# Nanobody substitutions against holo-[acyl-carrier-protein] synthase

Target, holo-[acyl-carrier-protein] synthase from Bacteroidota: MNIYGIGTDLVDIKRFDKKLANPQFVDLIFTIKEIDYCLSRKNSAESFAARFAAKEAYMKALGSGWTKEANFKEIEIIKDNQGKPFIQLHGESKVHFEKSHLKEIFVSLSHTTASASAFVIITK

Starting nanobody (VHH): QLQLVESGGGLVQAGGSMRLSCAASRNIARYSVGWHRQAPGKQRELVAKIFLTLTLYADSVKGRFTISRDNTKNTVYLQMNSLKVEDTAVYYCAAKTLLQADPYWGQGTQVTVSS

Backbone model:
């Protein structure tokens, strides 16, 4: 297993909650599935912040920043049956990942009442 | 302290329409507001939710129910069309901010759909 890149991001939850007041921002960043999940949680702002951190961490691991090959809405955070998070790519972000011959994406999420963080490893 | 008061429930024939209102005691522009329902012997379930201009619906009501809000009146509405007997339930309004763990709940309003 070879590591292509590593990324991490830390988000201040109260500051991020202010951004969530803008519906155009929410629609730009999150999928409908992510919005539905986050709004269902007791700690909705934390859930949104953790997913934003994961998207940022992915972009850092890829080394590209926000481009058409790494678009926030195309980097979807999903949970499996046991609540483990993983990243599912869509659209041009998926095409780029495949054309770059990258293999796997690993993500870990954590938070306190004040901050949410994510860590992403991309393998090749 | 946020107080929520539901109104607009009652008896309606299948195929009919009804509009529920949830009046809040203060500004709710920053709240996620949802309608839930509980039929006899069943668990309370989400029907519809509105956050800012974003709306979500349970599959069982998509295309028939519309949630909306008027922030100048601190009120959220549920327009219910093409009502079915299965829609019979007590309908509850719930509201919370994204930072808040537990929602505020109204006392509920009965909706009864007769065949």
């Amino acid at each position: 297993m070879n590591i292509y890149g590593i990324g991490t991001d830390l988000v201040d939850i109260k500051r991020f909650d202010k951004k969530l007041a803008n519906p155009q921002f929410v629609d730009l960043i999150f999928t409908i599935k992510e919005i539905d999940y986050c709004l269902s949680r007791k700690n909705s702002a934390e859930s949104f912040a953790a997913r934003f951190a994961a998207k940022e961490a992915y972009m850092k691991a890829l080394g590209s920043g926000w481009t058409k090959e790494a678009n926030f809405k195309e980097i979807e955070i999903i949970k499996d049956n046991q609540g483990k998070p993983f990243i599912q790519l869509h659209g041009e972000s998926k095409v780029h990942f495949e054309k770059s011959h990258l293999k796997e994406i690993f993500v870990s999420l954590s938070h306190t009442t004040a901050s949410a963080s994510a860590f992403v490893i991309i393998t090749k | 302290q946020l107080q929520l008061v539901e109104s607009g429930g009652g008896l309606v024939q299948a195929g009919g329409s009804m509009r529920l209102s949830c009046a809040a005691s203060r500004n709710i522009a920053r709240y996620s507001v949802g309608w839930h329902r509980q039929a006899p012997g069943k668990q309370r379930e989400l029907v519809a939710k509105i956050f800012l201009t974003l709306t979500l619906y349970a599959d069982s009501v998509k295309g028939r129910f519309t949630i909306s809000r008027d922030n100048t009146k601190n009120t959220v509405y549920l327009q219910m069309n093409s009502l079915k007997v299965e829609d019979t339930a007590v309908y509850y309004c719930a509201a919370k901010t994204l930072l808040q763990a537990d929602p505020y709940w109204g006392q509920g309003t009965q909706v009864t759909v007769s065949s």

The site is mostly helical. On the target, hydrophobic L20, V26, L39 and F48 lie among acidic D17, D27 and D36, beside a loop running from R41 to N43. All three of the nanobody's binding loops, CDR1 to CDR3, reach this surface.

Structures and changes in binding are all computed, not measured. Each mutant is built on the baseline, the best design so far, and compared with it. Numbering is sequential along each chain, with no antibody scheme, and residues are the binder's unless assigned to the target.

## CDR2 near target V26 and D27

L54Y replaces a CDR2 leucine that rests against target V26. The calculation estimates that this substitution boosts binding, and the mutant becomes the baseline. Y54 keeps that contact and reaches target I32 and I35, while A101 settles against target K42. The larger ring probably covers more of the hydrophobic patch.

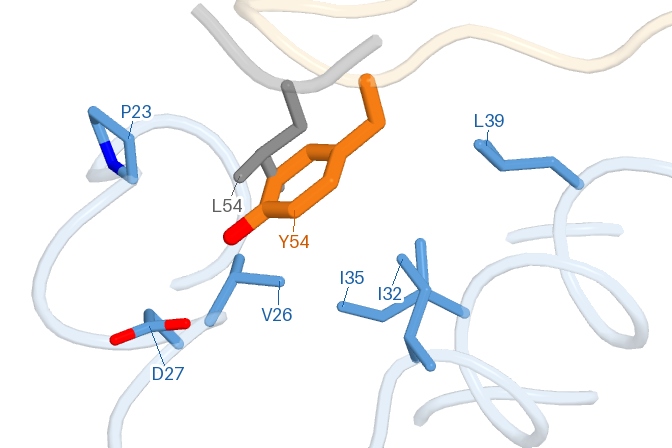
L54Y, with the old side chain in gray, the new one in orange, and target residues including V26, I32 and I35 in blue. Each close-up shows one of several predicted models, with close polar atoms joined by dashes; the text goes by what most predictions agree on, which may be fewer bonds.

T53H alters the neighboring threonine, which has no consistent contact. The mutant is predicted to bind much like the baseline and is not kept. H53 grazes target P23 and D27, and Y54 gains a hydrogen bond to target D27. That bond may only repay the cost of displacing water.

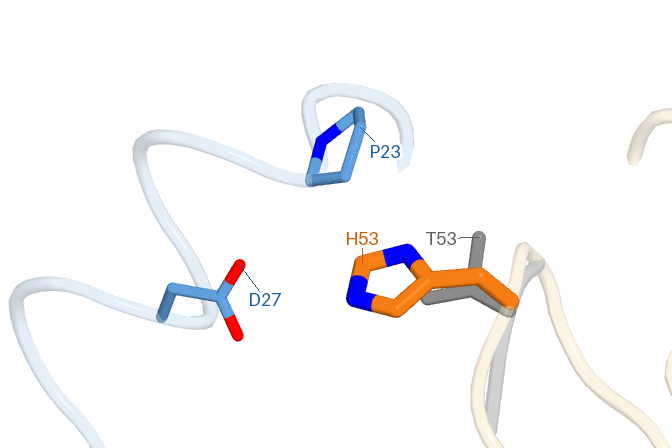
T53H beside target P23 and D27.

## Around target L39, K42 and D17

A101S adds a hydroxyl to a CDR3 alanine lying against target K42. In the prediction it seems binding-neutral, so alanine stays. S101 keeps the contact and hydrogen-bonds to target N43, another polar interaction with no evident net benefit.

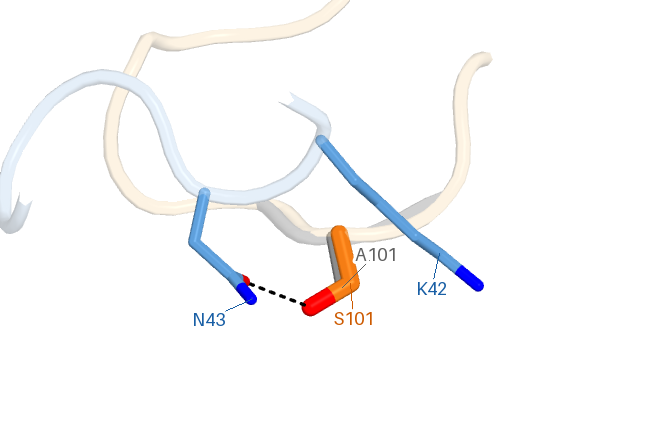
A101S beside target K42 and N43.

F51M exchanges the CDR2 ring that sits on target L39 for a flexible chain. Against the baseline, it is predicted to give a far poorer binder. No reliable bound arrangement emerges, so new contacts cannot be assigned. The rigid ring may help seat the loop.

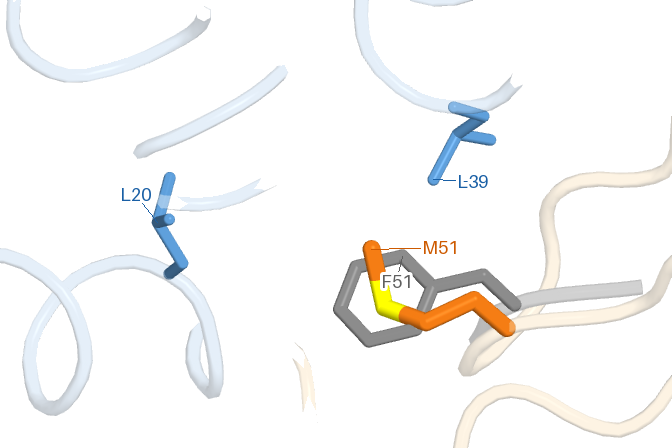
F51M with target L20 and L39.

L99I changes a CDR3 leucine that touches target K14, D17 and A45 in the baseline. On this prediction, binding would be much weaker. I99 meets target I13, K14 and A45 but leaves target D17, and A101 loses target K42. Branching closer to the backbone may shift the loop.

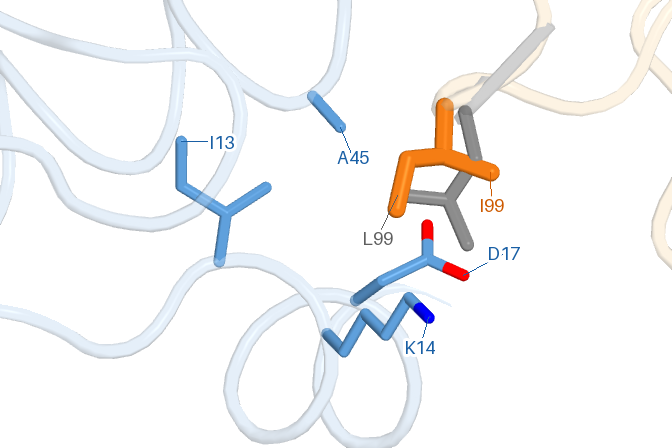
L99I among target I13, K14, D17 and A45.

R30F replaces a CDR1 arginine that forms a salt bridge with target D17 and leans on target A21. The computed estimate is sharply diminished binding. F30 retains only the alanine contact. This mutant alone cannot show whether the lost salt bridge matters, since a stiff, bulky ring may simply fit poorly here.

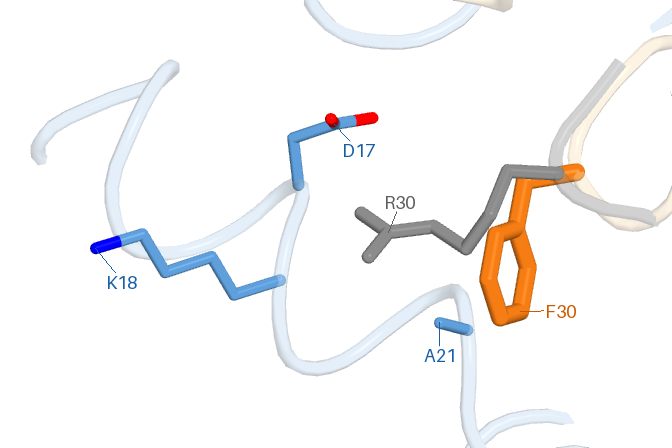
R30F with target D17, K18 and A21.

D102W puts tryptophan in place of the CDR3 aspartate that pairs with target K42. The mutant is expected to bind far more loosely, and its placement on the target is uncertain. Lost charge pairing, added bulk or both could be responsible.

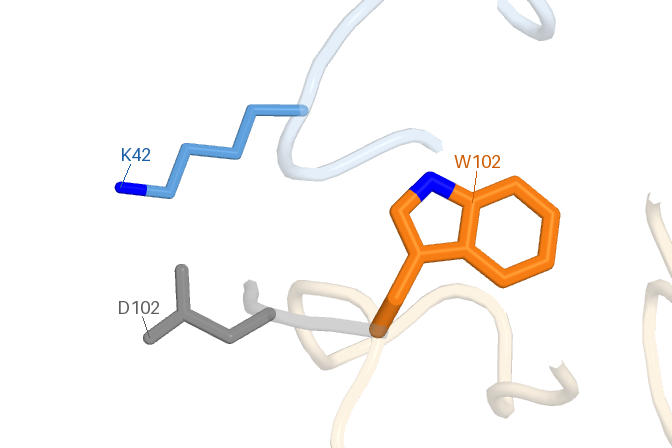
D102W beside target K42.

F51L swaps the ring on target L39 for a branched aliphatic side chain. In the calculation it seems to hurt binding badly, and no dependable complex is obtained. Together with methionine, leucine suggests that hydrophobicity alone is insufficient and that this position needs aromatic size or shape.

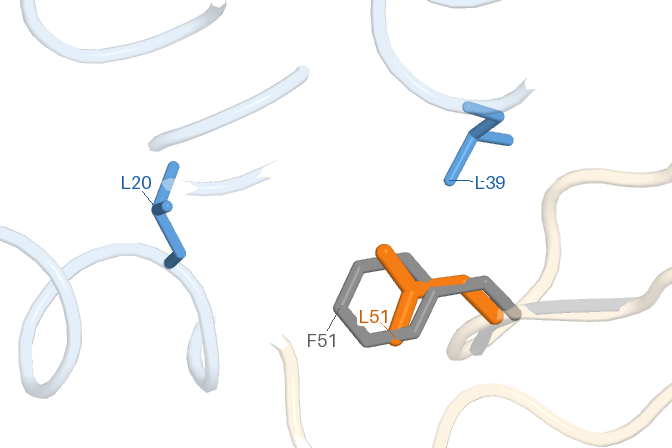
F51L with target L20 and L39.

L98H changes a CDR3 leucine nestled among target L20, S44, A45 and F48, with a backbone-to-backbone hydrogen bond to target A45. Relative to the baseline, the predicted result is a much poorer binder. Its bound geometry is unresolved, but a polar ring plausibly suits this largely nonpolar niche less well.

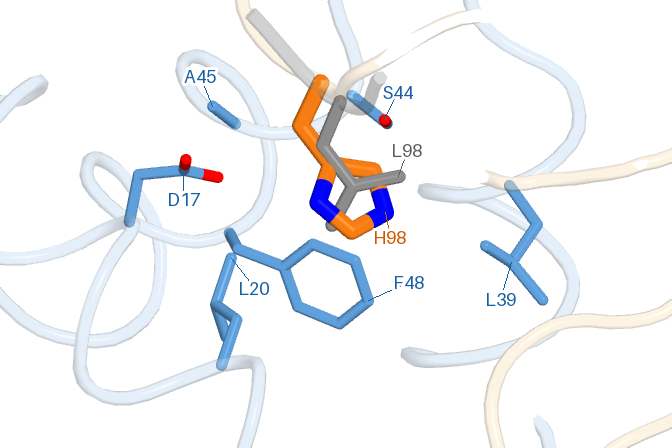
L98H among target L20, S44, A45 and F48.

## CDR1 and CDR2 along the helices

K49Y replaces the CDR2 lysine that hydrogen-bonds to the backbone of target L39. As modelled, binding would be weaker. Y49 lies against that leucine without the bond, and A101 loses its contact with target K42. The packing apparently does not compensate for the lysine's polar interaction.

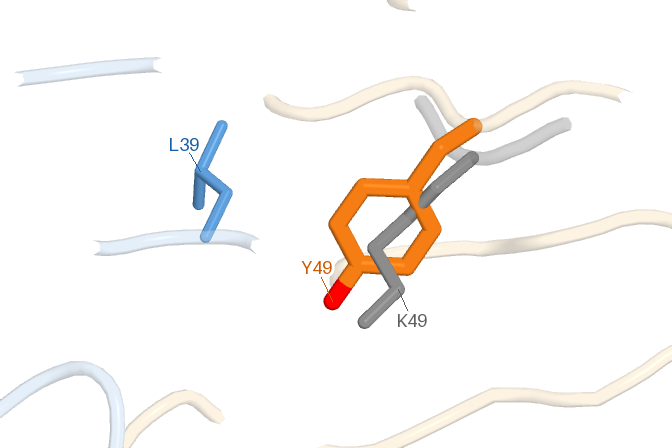
K49Y beside target L39.

Y54N puts a small amide where tyrosine spans target V26, I32 and I35. The estimate is greatly diminished binding, so the baseline still carries L54Y alone. The mutant cannot be placed with confidence, though the result fits a need for broad nonpolar coverage here.

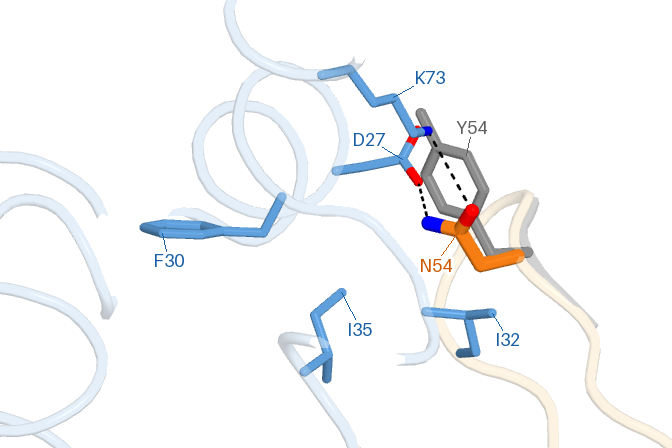
Y54N, with the old binder overlaid on the new pose, near target D27, I32 and I35.

R30T shortens the arginine that pairs with target D17 and touches target A21. This mutant is predicted to bind more tightly and becomes the baseline. T30 keeps only the alanine contact. K49 and Y54 gain packing against target L39, while Y54 leaves target V26 and K96 loses its hydrogen bond to the backbone of target K42. The salt bridge thus looks dispensable. A compact residue may let the interface settle in a way that phenylalanine does not.

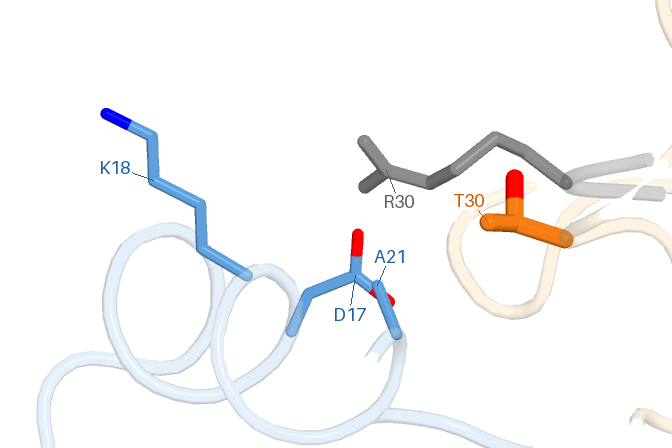
R30T with target D17, K18 and A21.

T53H is now made alongside T30, where T53 just brushes target P23. Here the prediction suggests that it hurts binding, and it is dropped. H53 again skims target P23 and D27. Y54 regains target V26 and bonds to target D27, but K49 and Y54 lose their packing on target L39, and L52 leaves target A21. Histidine may undo packing that came with R30T, which would explain why it is neutral on the earlier baseline.

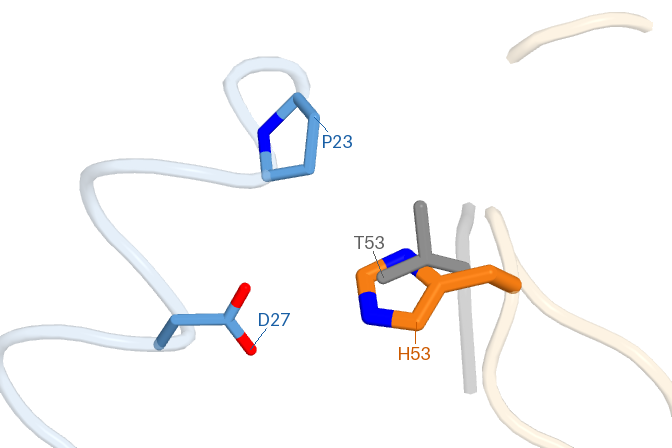
T53H beside target P23 and D27.

S32L in CDR1 comes together with F51W and T53H in CDR2. Beforehand, S32 grazes target L39, F51 rests on it, and T53 brushes target P23. Against the baseline, the combination is predicted to make a better binder, and all three substitutions are carried forward.

L32 now presses on target L39, W51 spreads across target L20, V26, I35, L39 and F48, and both H53 and Y54 hydrogen-bond to target D27. Y54 recovers target V26 and K96 its bond to the backbone of target K42, although the packing losses seen with T53H alone recur. The broad indole could be filling the hydrophobic center, but no single substitution can be given the credit.

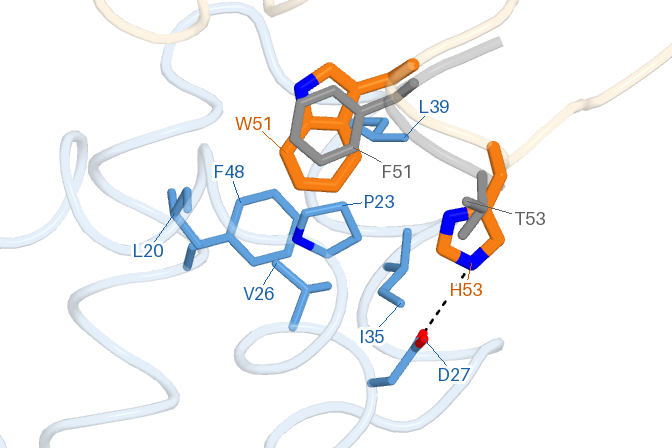
F51W and T53H with target L20, V26, D27, I35, L39 and F48.

## CDR3 and the edges of CDR2

L98Q, L99V and D102Y change CDR3 together. In the baseline, L98 contacts target S44, A45 and F48, L99 touches target D17 and A45, and D102 pairs with target K42. On this prediction, binding would be far weaker. Q98 adds hydrogen bonds to target S44 but loses target F48, and V99 keeps only target D17. Y102 trades the salt bridge for a hydrogen bond and packing with target K42, which A101 also touches. The new bonds seem not to offset the lost nonpolar contact and charge pairing, though the three effects cannot be separated.

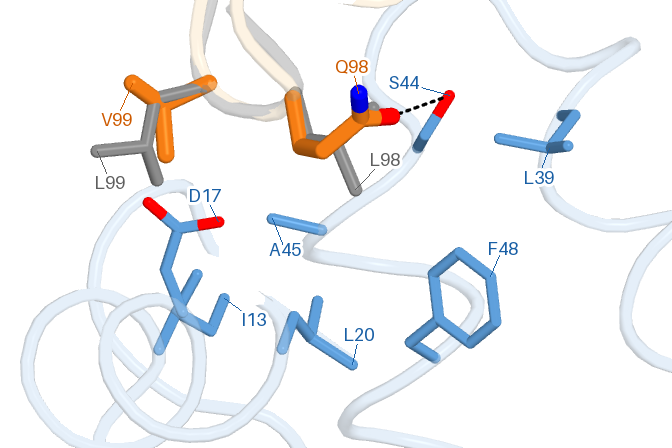
L98Q and L99V with target D17, S44, A45 and F48.

L99A trims the leucine lying against target D17 and A45 to a methyl group. The calculation estimates a large drop in binding. A99 only skims target D17, N43 and A45, although L98 gains target L20. As with isoleucine, the likely problem is losing leucine's particular reach and shape.

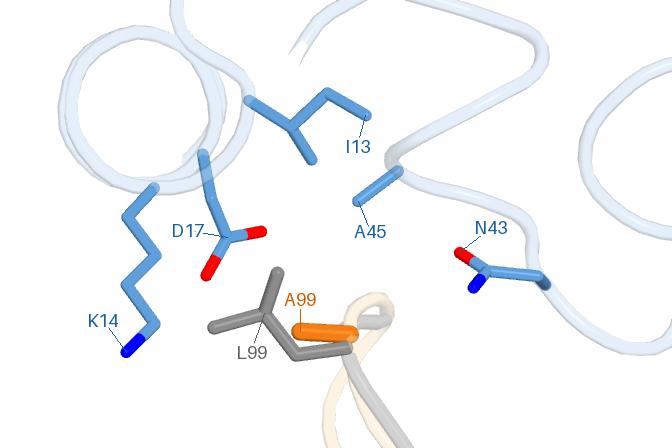
L99A near target D17, N43 and A45.

H53G, L56I and A101S are combined. H53 bonds to target D27, L56 in CDR2 rests on target D36, and A101 lightly touches target K42 and N43. The mutant is expected to bind about as well as the baseline, which is retained. G53 has no stable contact, and Y54 also loses its bond to target D27. I56 reaches target D36 and L39, while S101 lies against target K42 and bonds to target N43. Gains may cancel losses, or each may count for little.

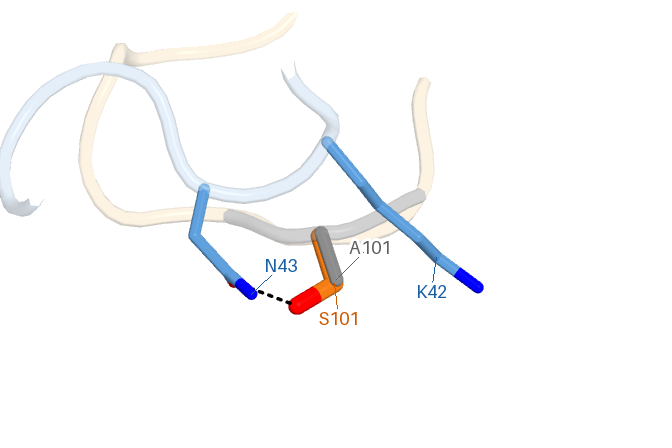
A101S beside target K42 and N43.

L98H is made on the baseline containing W51, where L98 contacts target S44, A45 and F48. It is predicted to leave a far poorer binder and is not kept. H98 preserves the backbone bond to target A45, packs against target L20, S44 and A45, and hydrogen-bonds to target S44. Like glutamine, it loses target F48, suggesting that nonpolar packing matters more here than extra hydrogen bonds.

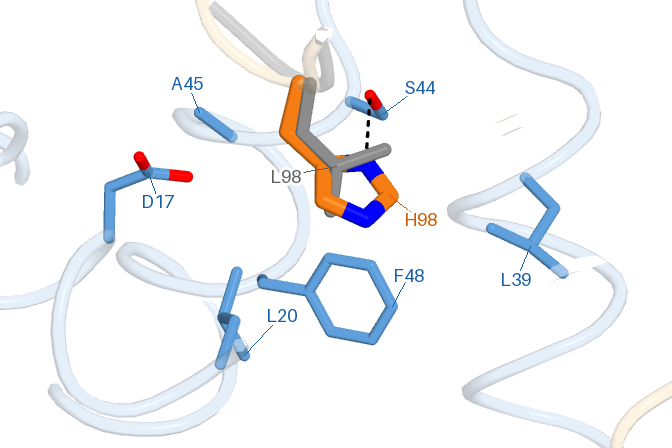
L98H among target L20, S44, A45 and F48.

## The whole interface

The best design overall carries R30T, S32L, F51W, T53H and L54Y. It is predicted to bind far better than the starting nanobody, and its interface is modelled with confidence.

Final sequence: QLQLVESGGGLVQAGGSMRLSCAASRNIATYLVGWHRQAPGKQRELVAKIWLHYTLYADSVKGRFTISRDNTKNTVYLQMNSLKVEDTAVYYCAAKTLLQADPYWGQGTQVTVSS

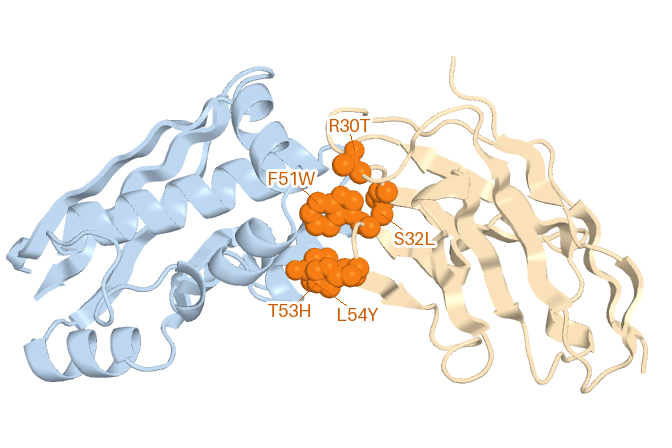
The final complex, with the target in pale blue, the binder in pale orange, and side chains that differ from the start as orange spheres.

The predictions favor aromatic CDR2 residues over the target's hydrophobic helical surface: tryptophan at 51, accompanied by L32 and H53, and tyrosine at 54 across target V26, I32 and I35. In CDR3 they favor leucine at both 98 and 99, around target A45. Two charged residues complement this packing, K49 bonding to the backbone of target L39 and D102 pairing with target K42. At position 30, compact threonine is preferred to arginine.

The predictions argue against aliphatic replacements at 51, a small polar residue at 54, polar residues at 98, shorter or differently branched side chains at 99, and the aromatic rings tried at 30, 49 and 102. An added hydrogen bond at the edge, as at 101, brings little predicted benefit on its own.